The starting design is a 124-residue nanobody with no clearly defined seat on its target, an acyl carrier protein from Ignavibacteriota. Every structure and binding outcome here is computed, and none comes from an assay.

Target: MSEQKYSDLIRNFIVDNFLFGDDSQLKNDTPLFEKGIIDSTGVLELVSFIEENYKITILDDELVQDNFSSISSIEKFLQNKLNNKNS

Starting nanobody: EVQLVESGGGLVQPGGSLRLSCAASGFTTRPIAYGWFRQAPGQEREFVALIRVSDGSTDYSDSAKGRFTISRDNAKNTVYLQMNSLKPEDTGVYFCAADLLIPTGVSASLFAYWGQGTQVTVSS

Backbone model:
């Protein structure tokens, strides 16, 4: 299952770009906005990273704070986005 | 510099109408959500209305539903609040707010950018 691979890339991006390499306090359910780890500008940087790495387009109506509130939320959003071929 | 500038406030009798405007300028990345909040003396800022840039969808507080309409003119980067059937309890300072993401709630803490506010007074 590729879900674990997606989680590792997203986690590493957050650690490297917003936590200065320190992942000691970062859990999958850590509230990224409330803890000050990420802000709206940081989300747009993460969105660019996701679009480039997964070859997808994130739509304006998908730029909802809940989609990016934790690693778990980002994972769920990304998995749903990548599975949009269901009919 | 980023600015949100409200206008259109004033004194109005109960049952009257006002139209507030919020002019947005100075954003390098255009906001994707706009809202109106209000603050009565001695109270916290209270959510009134929200509009999303992507699809124009809106949300309203219970007190605003059916009386107030939020709208946006994309060409002018201006957001409006049409307030009808005004009541004395609508009195307060009305603030325009914006964010680069669509907020998942209606708390003032979820908006990054704020105007200085415009006074609305509803008095008989």
């Amino acid at each position: 299952m590729s879900e674990q691979k997606y989680s590792d890339l997203i986690r590493n991006f957050i650690v490297d770009n917003f936590l200065f390499g320190d992942d000691s306090q970062l859990k999958n359910d850590t509230p990224l906005f409330e803890k000050g780890i990420i802000d709206s500008t940081g989300v747009l940087e993460l969105v660019s990273f996701i679009e480039e790495n997964y070859k997808i387009t994130i739509l304006d109506d998908e730029l909802v704070q809940d989609n990016f509130s934790s690693i778990s939320s980002i994972e769920k959003f990304l998995q749903n986005k990548l599975n949009n071929k269901n009919s | 510099e980023v600015q949100l500038v409200e206008s259109g406030g004033g004194l109005v009798q109960p049952g009257g109408s006002l139209r507030l405007s919020c002019a947005a300028s100075g954003f390098t990345t255009r906001p994707i959500a706009y809202g109106w909040f209000r603050q009565a003396p001695g109270q916290e800022r209270e959510f009134v209305a929200l509009i999303r840039v992507s699809d124009g969808s809106t949300d309203y507080s219970d007190s605003a539903k059916g009386r107030f309409t939020i709208s946006r003119d994309n060409a002018k980067n201006t957001v409006y609040l049409q307030m009808n059937s005004l009541k004395p309890e609508d009195t307060g300072v009305y603030f325009c707010a914006a964010d680069l993401l669509i907020p998942t709630g209606v708390s003032a803490s979820l908006f990054a950018y704020w105007g200085q506010g415009t006074q609305v007074t509803v008095s008989s």

Numbering runs sequentially along each chain, with no antibody scheme. Each trial mutates the template, the best design so far, in its binding loops, CDR1 to CDR3.

Problem 1: True or false: I to E at position 32 with L to V at position 101 costs predicted binding.

Solution: True, so the start remains the template. CDR1 gains a charge and CDR3 loses some bulk, but neither design has a reliable pose to explain the loss.

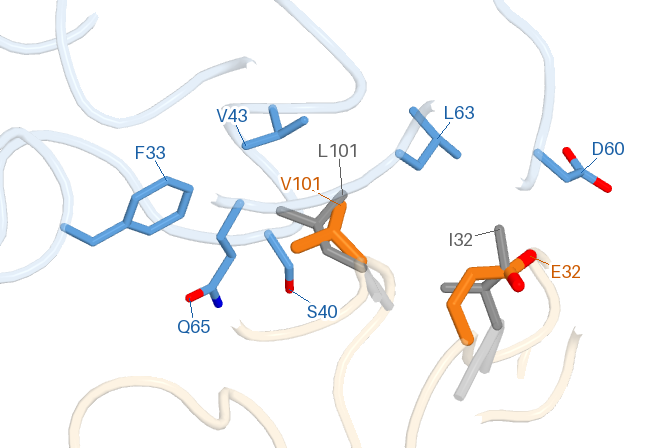
Positions 32 (I to E) and 101 (L to V) near target F33, D60 and L63, with old side chains gray, new ones orange and target residues blue. Each close-up shows one of several predicted models, with close polar atoms joined by dashes; the description keeps to bonds found in a majority of the models.

Problem 2: Consider S to V at position 54 with A to K at position 112. Does this raise, lower or preserve predicted binding?

Solution: It raises it, and both mutations enter the template. A definite pose emerges, with V54 in CDR2 resting against target D61. In CDR3, K112 forms a salt bridge with target D39 and a hydrogen bond to target T41. A positive charge suits that acidic spot, though either mutation could be responsible.

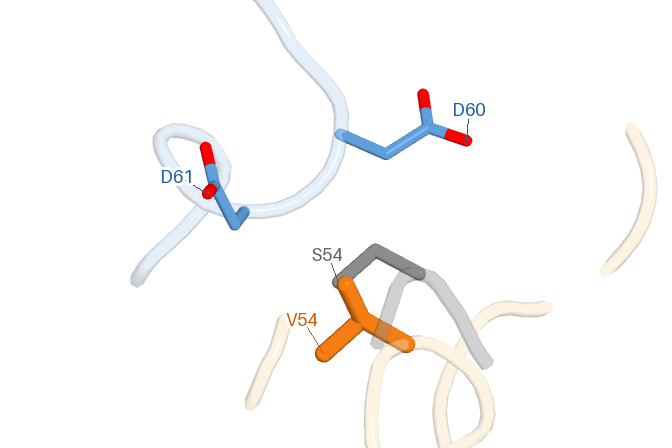
S to V at position 54, beside target D60 and D61.

Problem 3: Is the variant with P to L at position 103 a stronger predicted binder than the template?

Solution: No, far weaker. This CDR3 proline only grazes target Q65, yet the pose becomes uncertain without it. So small a contact cannot explain that; perhaps this template relies on proline's stiffness.

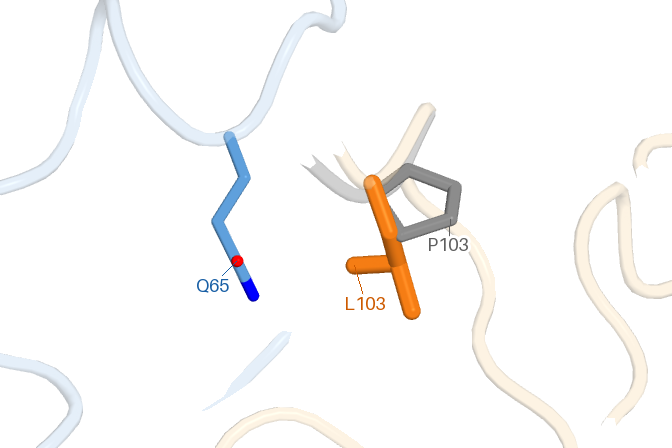
P to L at position 103, beside target Q65.

Problem 4: Might L to F at position 100 with L to Q at position 101 weaken predicted binding?

Solution: Yes, greatly. In CDR3, L100 lies against target S40 and L44, while L101 nestles among target F33, S40, V43, L63 and Q65. The variant has no settled pose. Polar glutamine may suit that largely greasy patch poorly, or phenylalanine may crowd its neighbors.

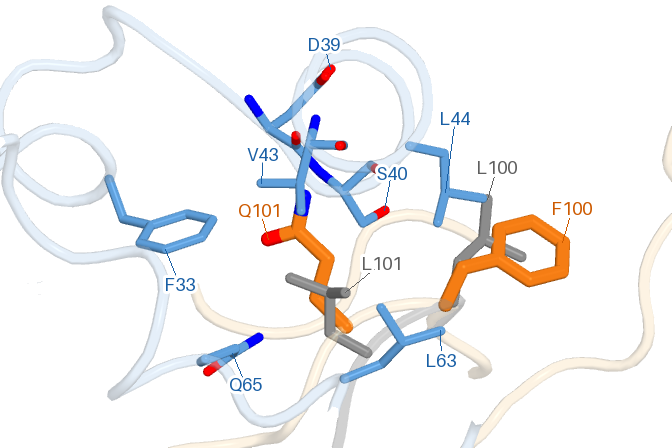
Positions 100 (L to F) and 101 (L to Q), overlaid on the template's pose near target F33, S40 and L44.

Problem 5: Would V to L at position 54, L to I at position 101 and Y to L at position 113 make predicted binding better or worse?

Solution: Far worse, with no dependable pose. The template's V54 meets target D61, and its Y113 brushes target T41. Isoleucine branches closer to the backbone than leucine and may fit badly by target F33, but its effect is not isolated.

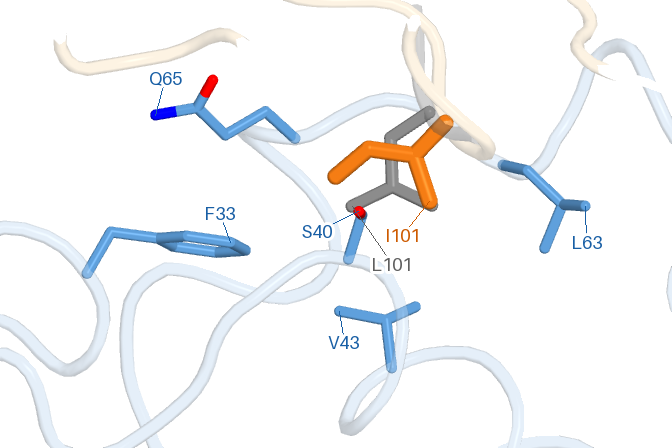
L to I at position 101, among target F33, V43 and L63.

Problem 6: True or false: D to G at position 99, T to R at position 104 and K to T at position 112 reduce predicted binding.

Solution: True, sharply. In the template, D99 hydrogen-bonds to target S40 and Q65, T104 lies against target Q65 and D66, and K112 pairs with target D39. Glycine has no side chain and threonine no charge, which may be why the pose is lost.

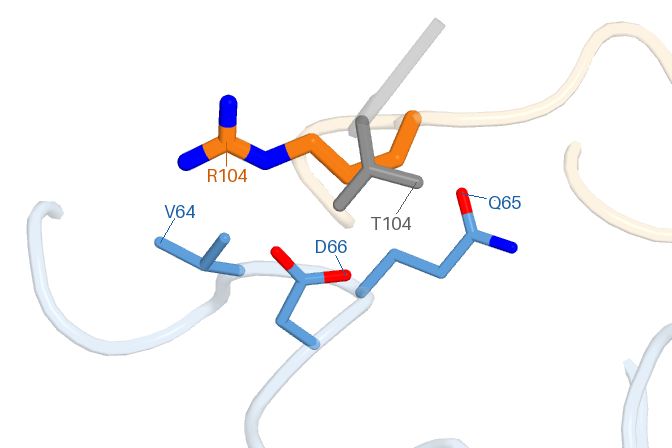
T to R at position 104, near target V64, Q65 and D66.

Problem 7: Consider D to Y at position 99 with I to Y at position 102. Does predicted binding rise, fall or hold?

Solution: It falls steeply. The binder's I102 touches target L63 and V64 and makes backbone-to-backbone hydrogen bonds with target L63 and Q65. Two large rings may disturb this pairing and the bonds of binder D99, though no clear pose shows how.

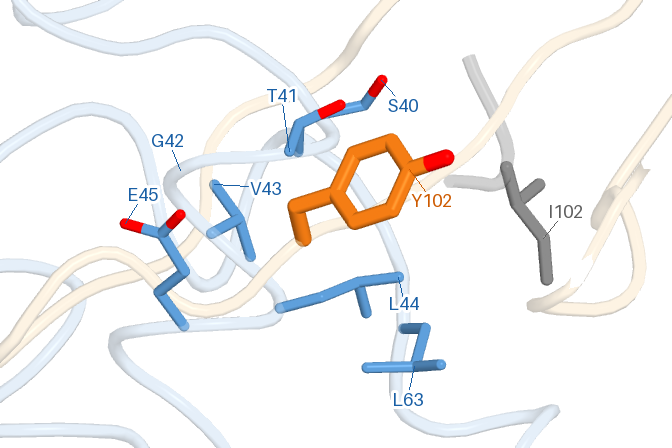
I to Y at position 102, overlaid on the template's pose, with target S40, V43, L44 and L63.

Problem 8: Do V to R at position 54, P to L at position 103 and K to R at position 112 give a stronger predicted binder?

Solution: No, a much weaker one. Arginines look reasonable opposite target D61 and D39, but no firm pose results. The proline mutation alone already hurts this template, so they cannot be judged separately.

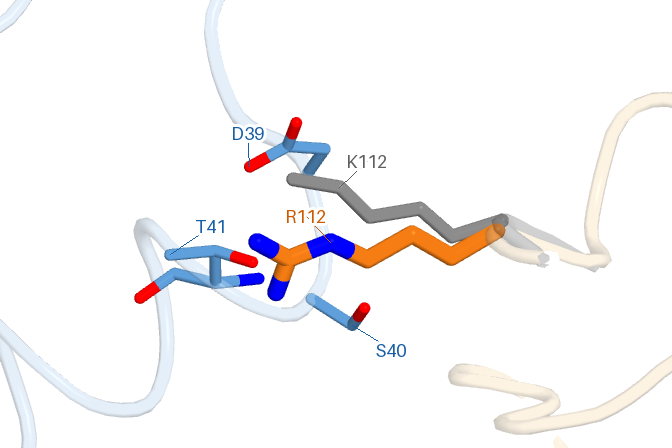
K to R at position 112, overlaid on the template's pose near target D39, S40 and T41.

Problem 9: Could P to L at position 103 with K to R at position 112 make a weaker predicted binder?

Solution: Yes, far weaker, again without a settled pose. Keeping the binder's V54, which touches target D61 in the template, does not rescue the other two mutations.

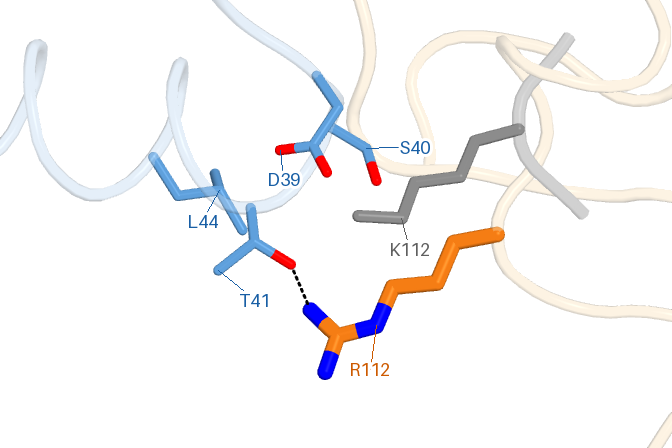
K to R at position 112, near target D39, T41 and L44.

Problem 10: Would T to H at position 104, L to H at position 110 and K to T at position 112 improve or worsen predicted binding?

Solution: They worsen it, and the pose is uncertain. The template's T104 and L110 both make backbone hydrogen bonds with target Q65. Histidines may unsettle these, and threonine cannot keep the salt bridge to target D39.

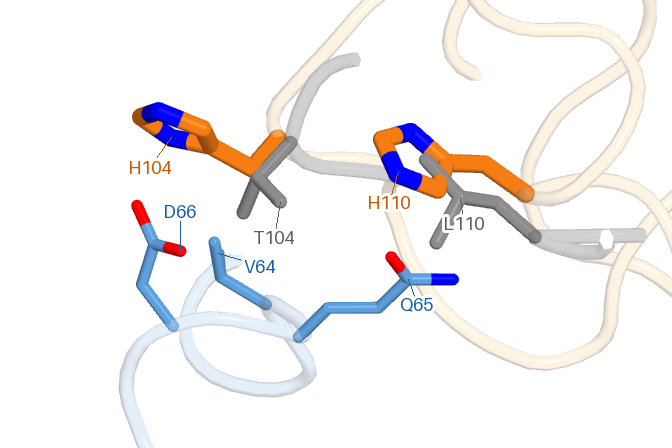
Positions 104 (T to H) and 110 (L to H), near target V64, Q65 and D66.

Problem 11: True or false: L to F at position 101, T to R at position 104 and K to R at position 112 cost predicted binding.

Solution: True, a great deal. Larger side chains replace those touching target F33, Q65 and D39. Crowding is plausible, but there is no trustworthy pose to confirm it.

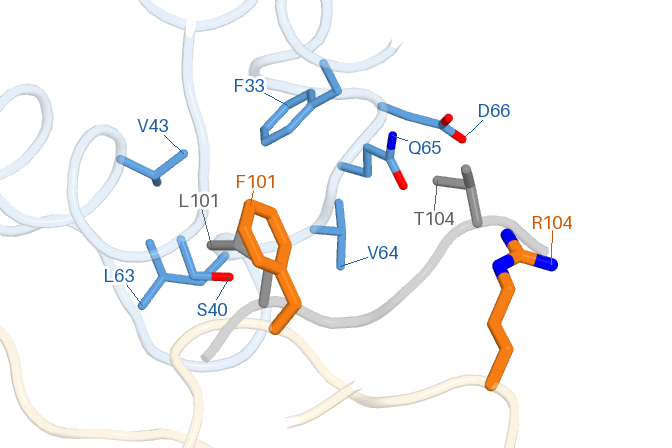
Positions 101 (L to F) and 104 (T to R), near target F33, Q65 and D66.

Problem 12: Consider L to F at position 101 with I to A at position 102. Is predicted binding raised, lowered or preserved?

Solution: Greatly lowered, with no clear pose. Both original residues touch target L63. Phenylalanine may overfill the leucine's place, while alanine offers little surface to target L63 and V64.

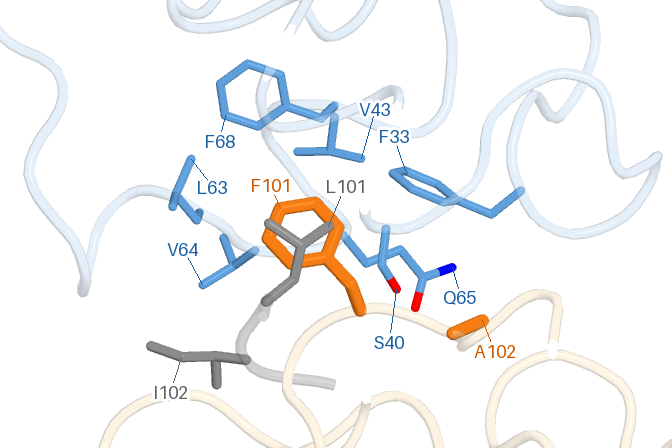
Positions 101 (L to F) and 102 (I to A), near target F33, L63 and V64.

Problem 13: Is the variant with I to L at position 32 a stronger predicted binder than the template?

Solution: Yes, far stronger, and it becomes the template. This CDR1 residue keeps its contact with target L63 and now reaches target D60, which also gains a salt bridge from binder R30. Moving one methyl branch apparently lets the loop settle more snugly.

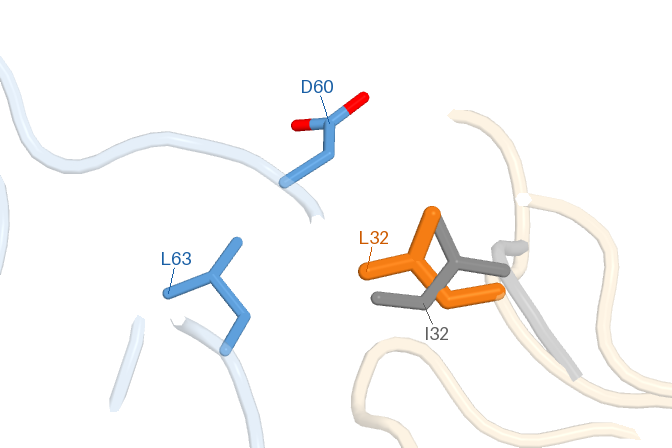
I to L at position 32, beside target D60 and L63.

Problem 14: Might I to W at position 102 weaken predicted binding?

Solution: Yes, severely, and the pose is no longer reliable. Isoleucine fits against target D61, L63 and V64 just where the two backbones pair. Tryptophan is probably too bulky for such close quarters.

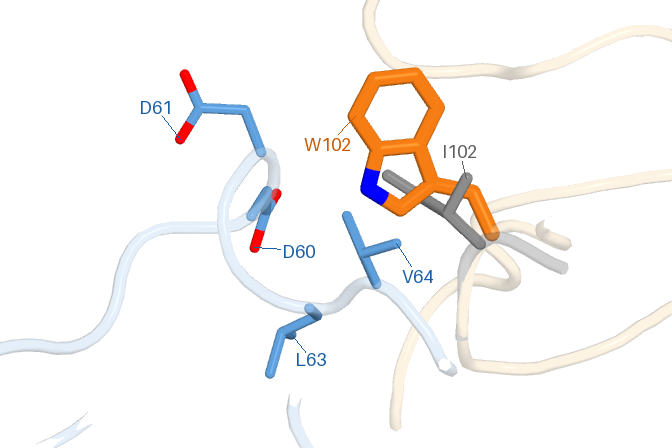
I to W at position 102, near target D61, L63 and V64.

Problem 15: Would R to Y at position 30, I to Y at position 102 and L to T at position 110 make predicted binding better or worse?

Solution: Far worse. Binder Y30 loses the salt bridge to target D60. Y102 keeps the backbone pairing but no longer packs against target L63, and T110 drops a backbone bond to target Q65. Binder V54 also leaves target D61, and binder D99 releases target Q65, so the damage may be shared.

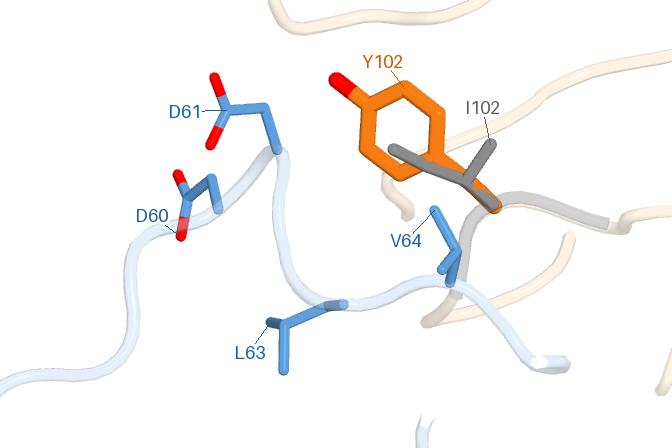
I to Y at position 102, near target D61, L63 and V64.

Problem 16: True or false: V to K at position 54, L to Q at position 100 and T to Y at position 104 reduce predicted binding.

Solution: True, heavily. Binder Q100 adds hydrogen bonds to target S40 and T41, and Y104 trades one with target D66 for one with E34. However, K54 only skims target D60 and D61, binder R30 and L32 lose target D60, and L101 loses target F33. The new bonds seem poor compensation.

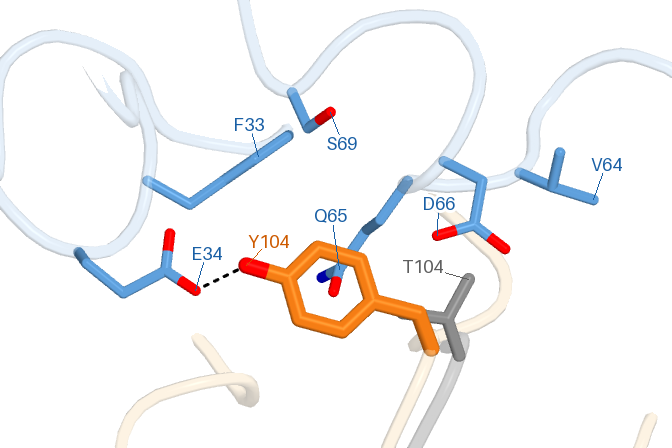
T to Y at position 104, near target E34, Q65 and D66.

Problem 17: Consider P to L at position 103 on the current template. Does predicted binding rise, fall or hold?

Solution: It roughly holds, and the template stays. Leucine lies more fully against target Q65, while binder D99 and T104 let go of that residue. The only difference from trial 3 is binder L32, which may anchor the nanobody well enough to spare the proline.

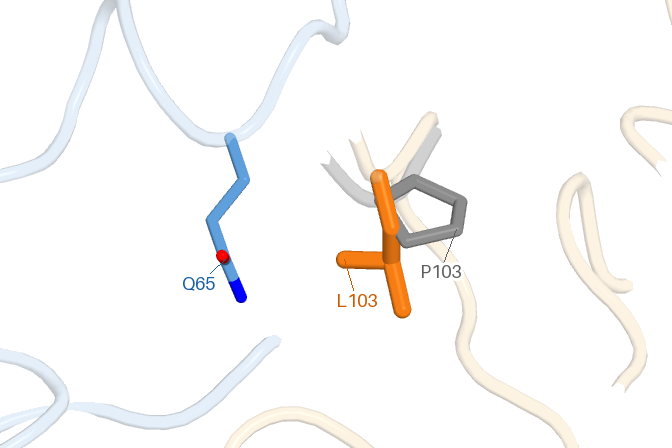
P to L at position 103, beside target Q65.

Problem 18: Do P to L at position 103, T to Y at position 104 and K to H at position 112 give a stronger predicted binder?

Solution: No, a weaker one. Binder Y104 leaves target Q65 and D66 for V64. H112 still touches target D39, but without the salt bridge or the bond to target T41. Since L103 alone is tolerated here, these losses are the likelier cause.

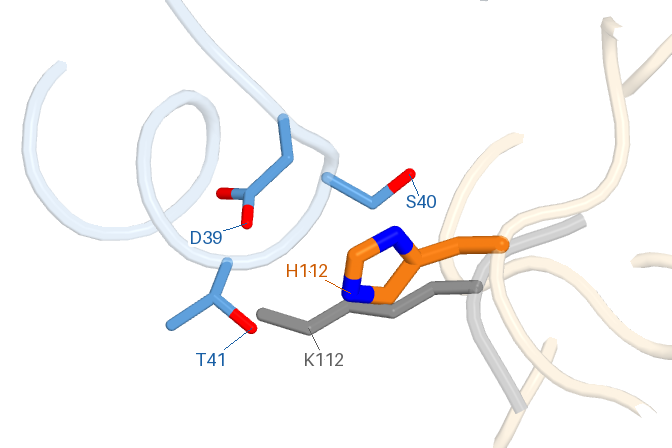
K to H at position 112, near target D39, S40 and T41.

Problem 19: Could P to L at position 103, G to T at position 105 and L to N at position 110 make a weaker predicted binder?

Solution: Stronger, in fact, and all three are kept. Binder L103 rests on target Q65, N110 only brushes it, and D99 and T104 release it. Position 105 has no lasting target contact before or after. The contacts do not explain the gain, which may come from the loop's shape.

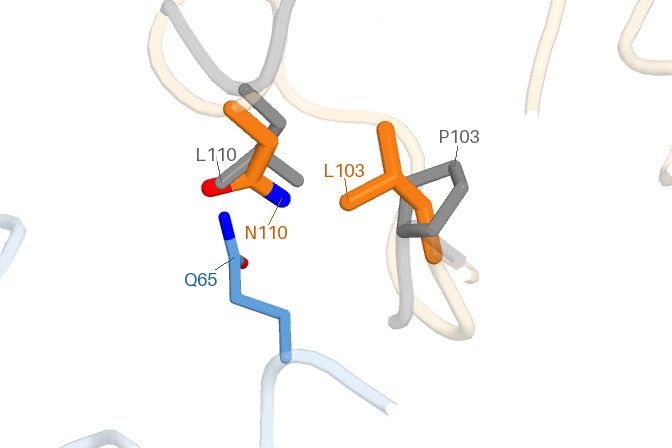
Positions 103 (P to L) and 110 (L to N), beside target Q65.

That variant is the best overall, predicted to bind far better than the start and in a well-defined pose. It carries the new residues L32, V54, L103, T105, N110 and K112.

Final nanobody: EVQLVESGGGLVQPGGSLRLSCAASGFTTRPLAYGWFRQAPGQEREFVALIRVVDGSTDYSDSAKGRFTISRDNAKNTVYLQMNSLKPEDTGVYFCAADLLILTTVSASNFKYWGQGTQVTVSS

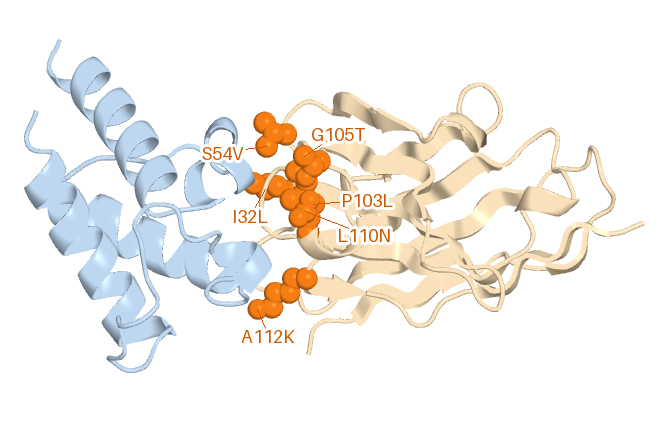
The final complex, with the target pale blue, the binder pale orange and side chains that differ from the start as orange spheres.

The predictions favor a binder centered on medium-sized aliphatic side chains: L100 against target L44, L101 among target F33, V43 and L63, and I102 where the backbones pair. Leucine at binder position 32 and valine at 54 extend that packing toward target D60 and D61.

Around this core, they favor positive charges facing acids, with R30 at target D60 and K112 at target D39. Polar binder residues D99, T104 and Y113 supply hydrogen bonds to target S40, D66 and T41, respectively.

They argue against large rings at binder position 102 and, from combined mutations only, against replacing L101 or giving up either salt bridge. Positions 103, 105 and 110 offer more freedom, though leucine at 103 is tolerated only in designs that also carry L32.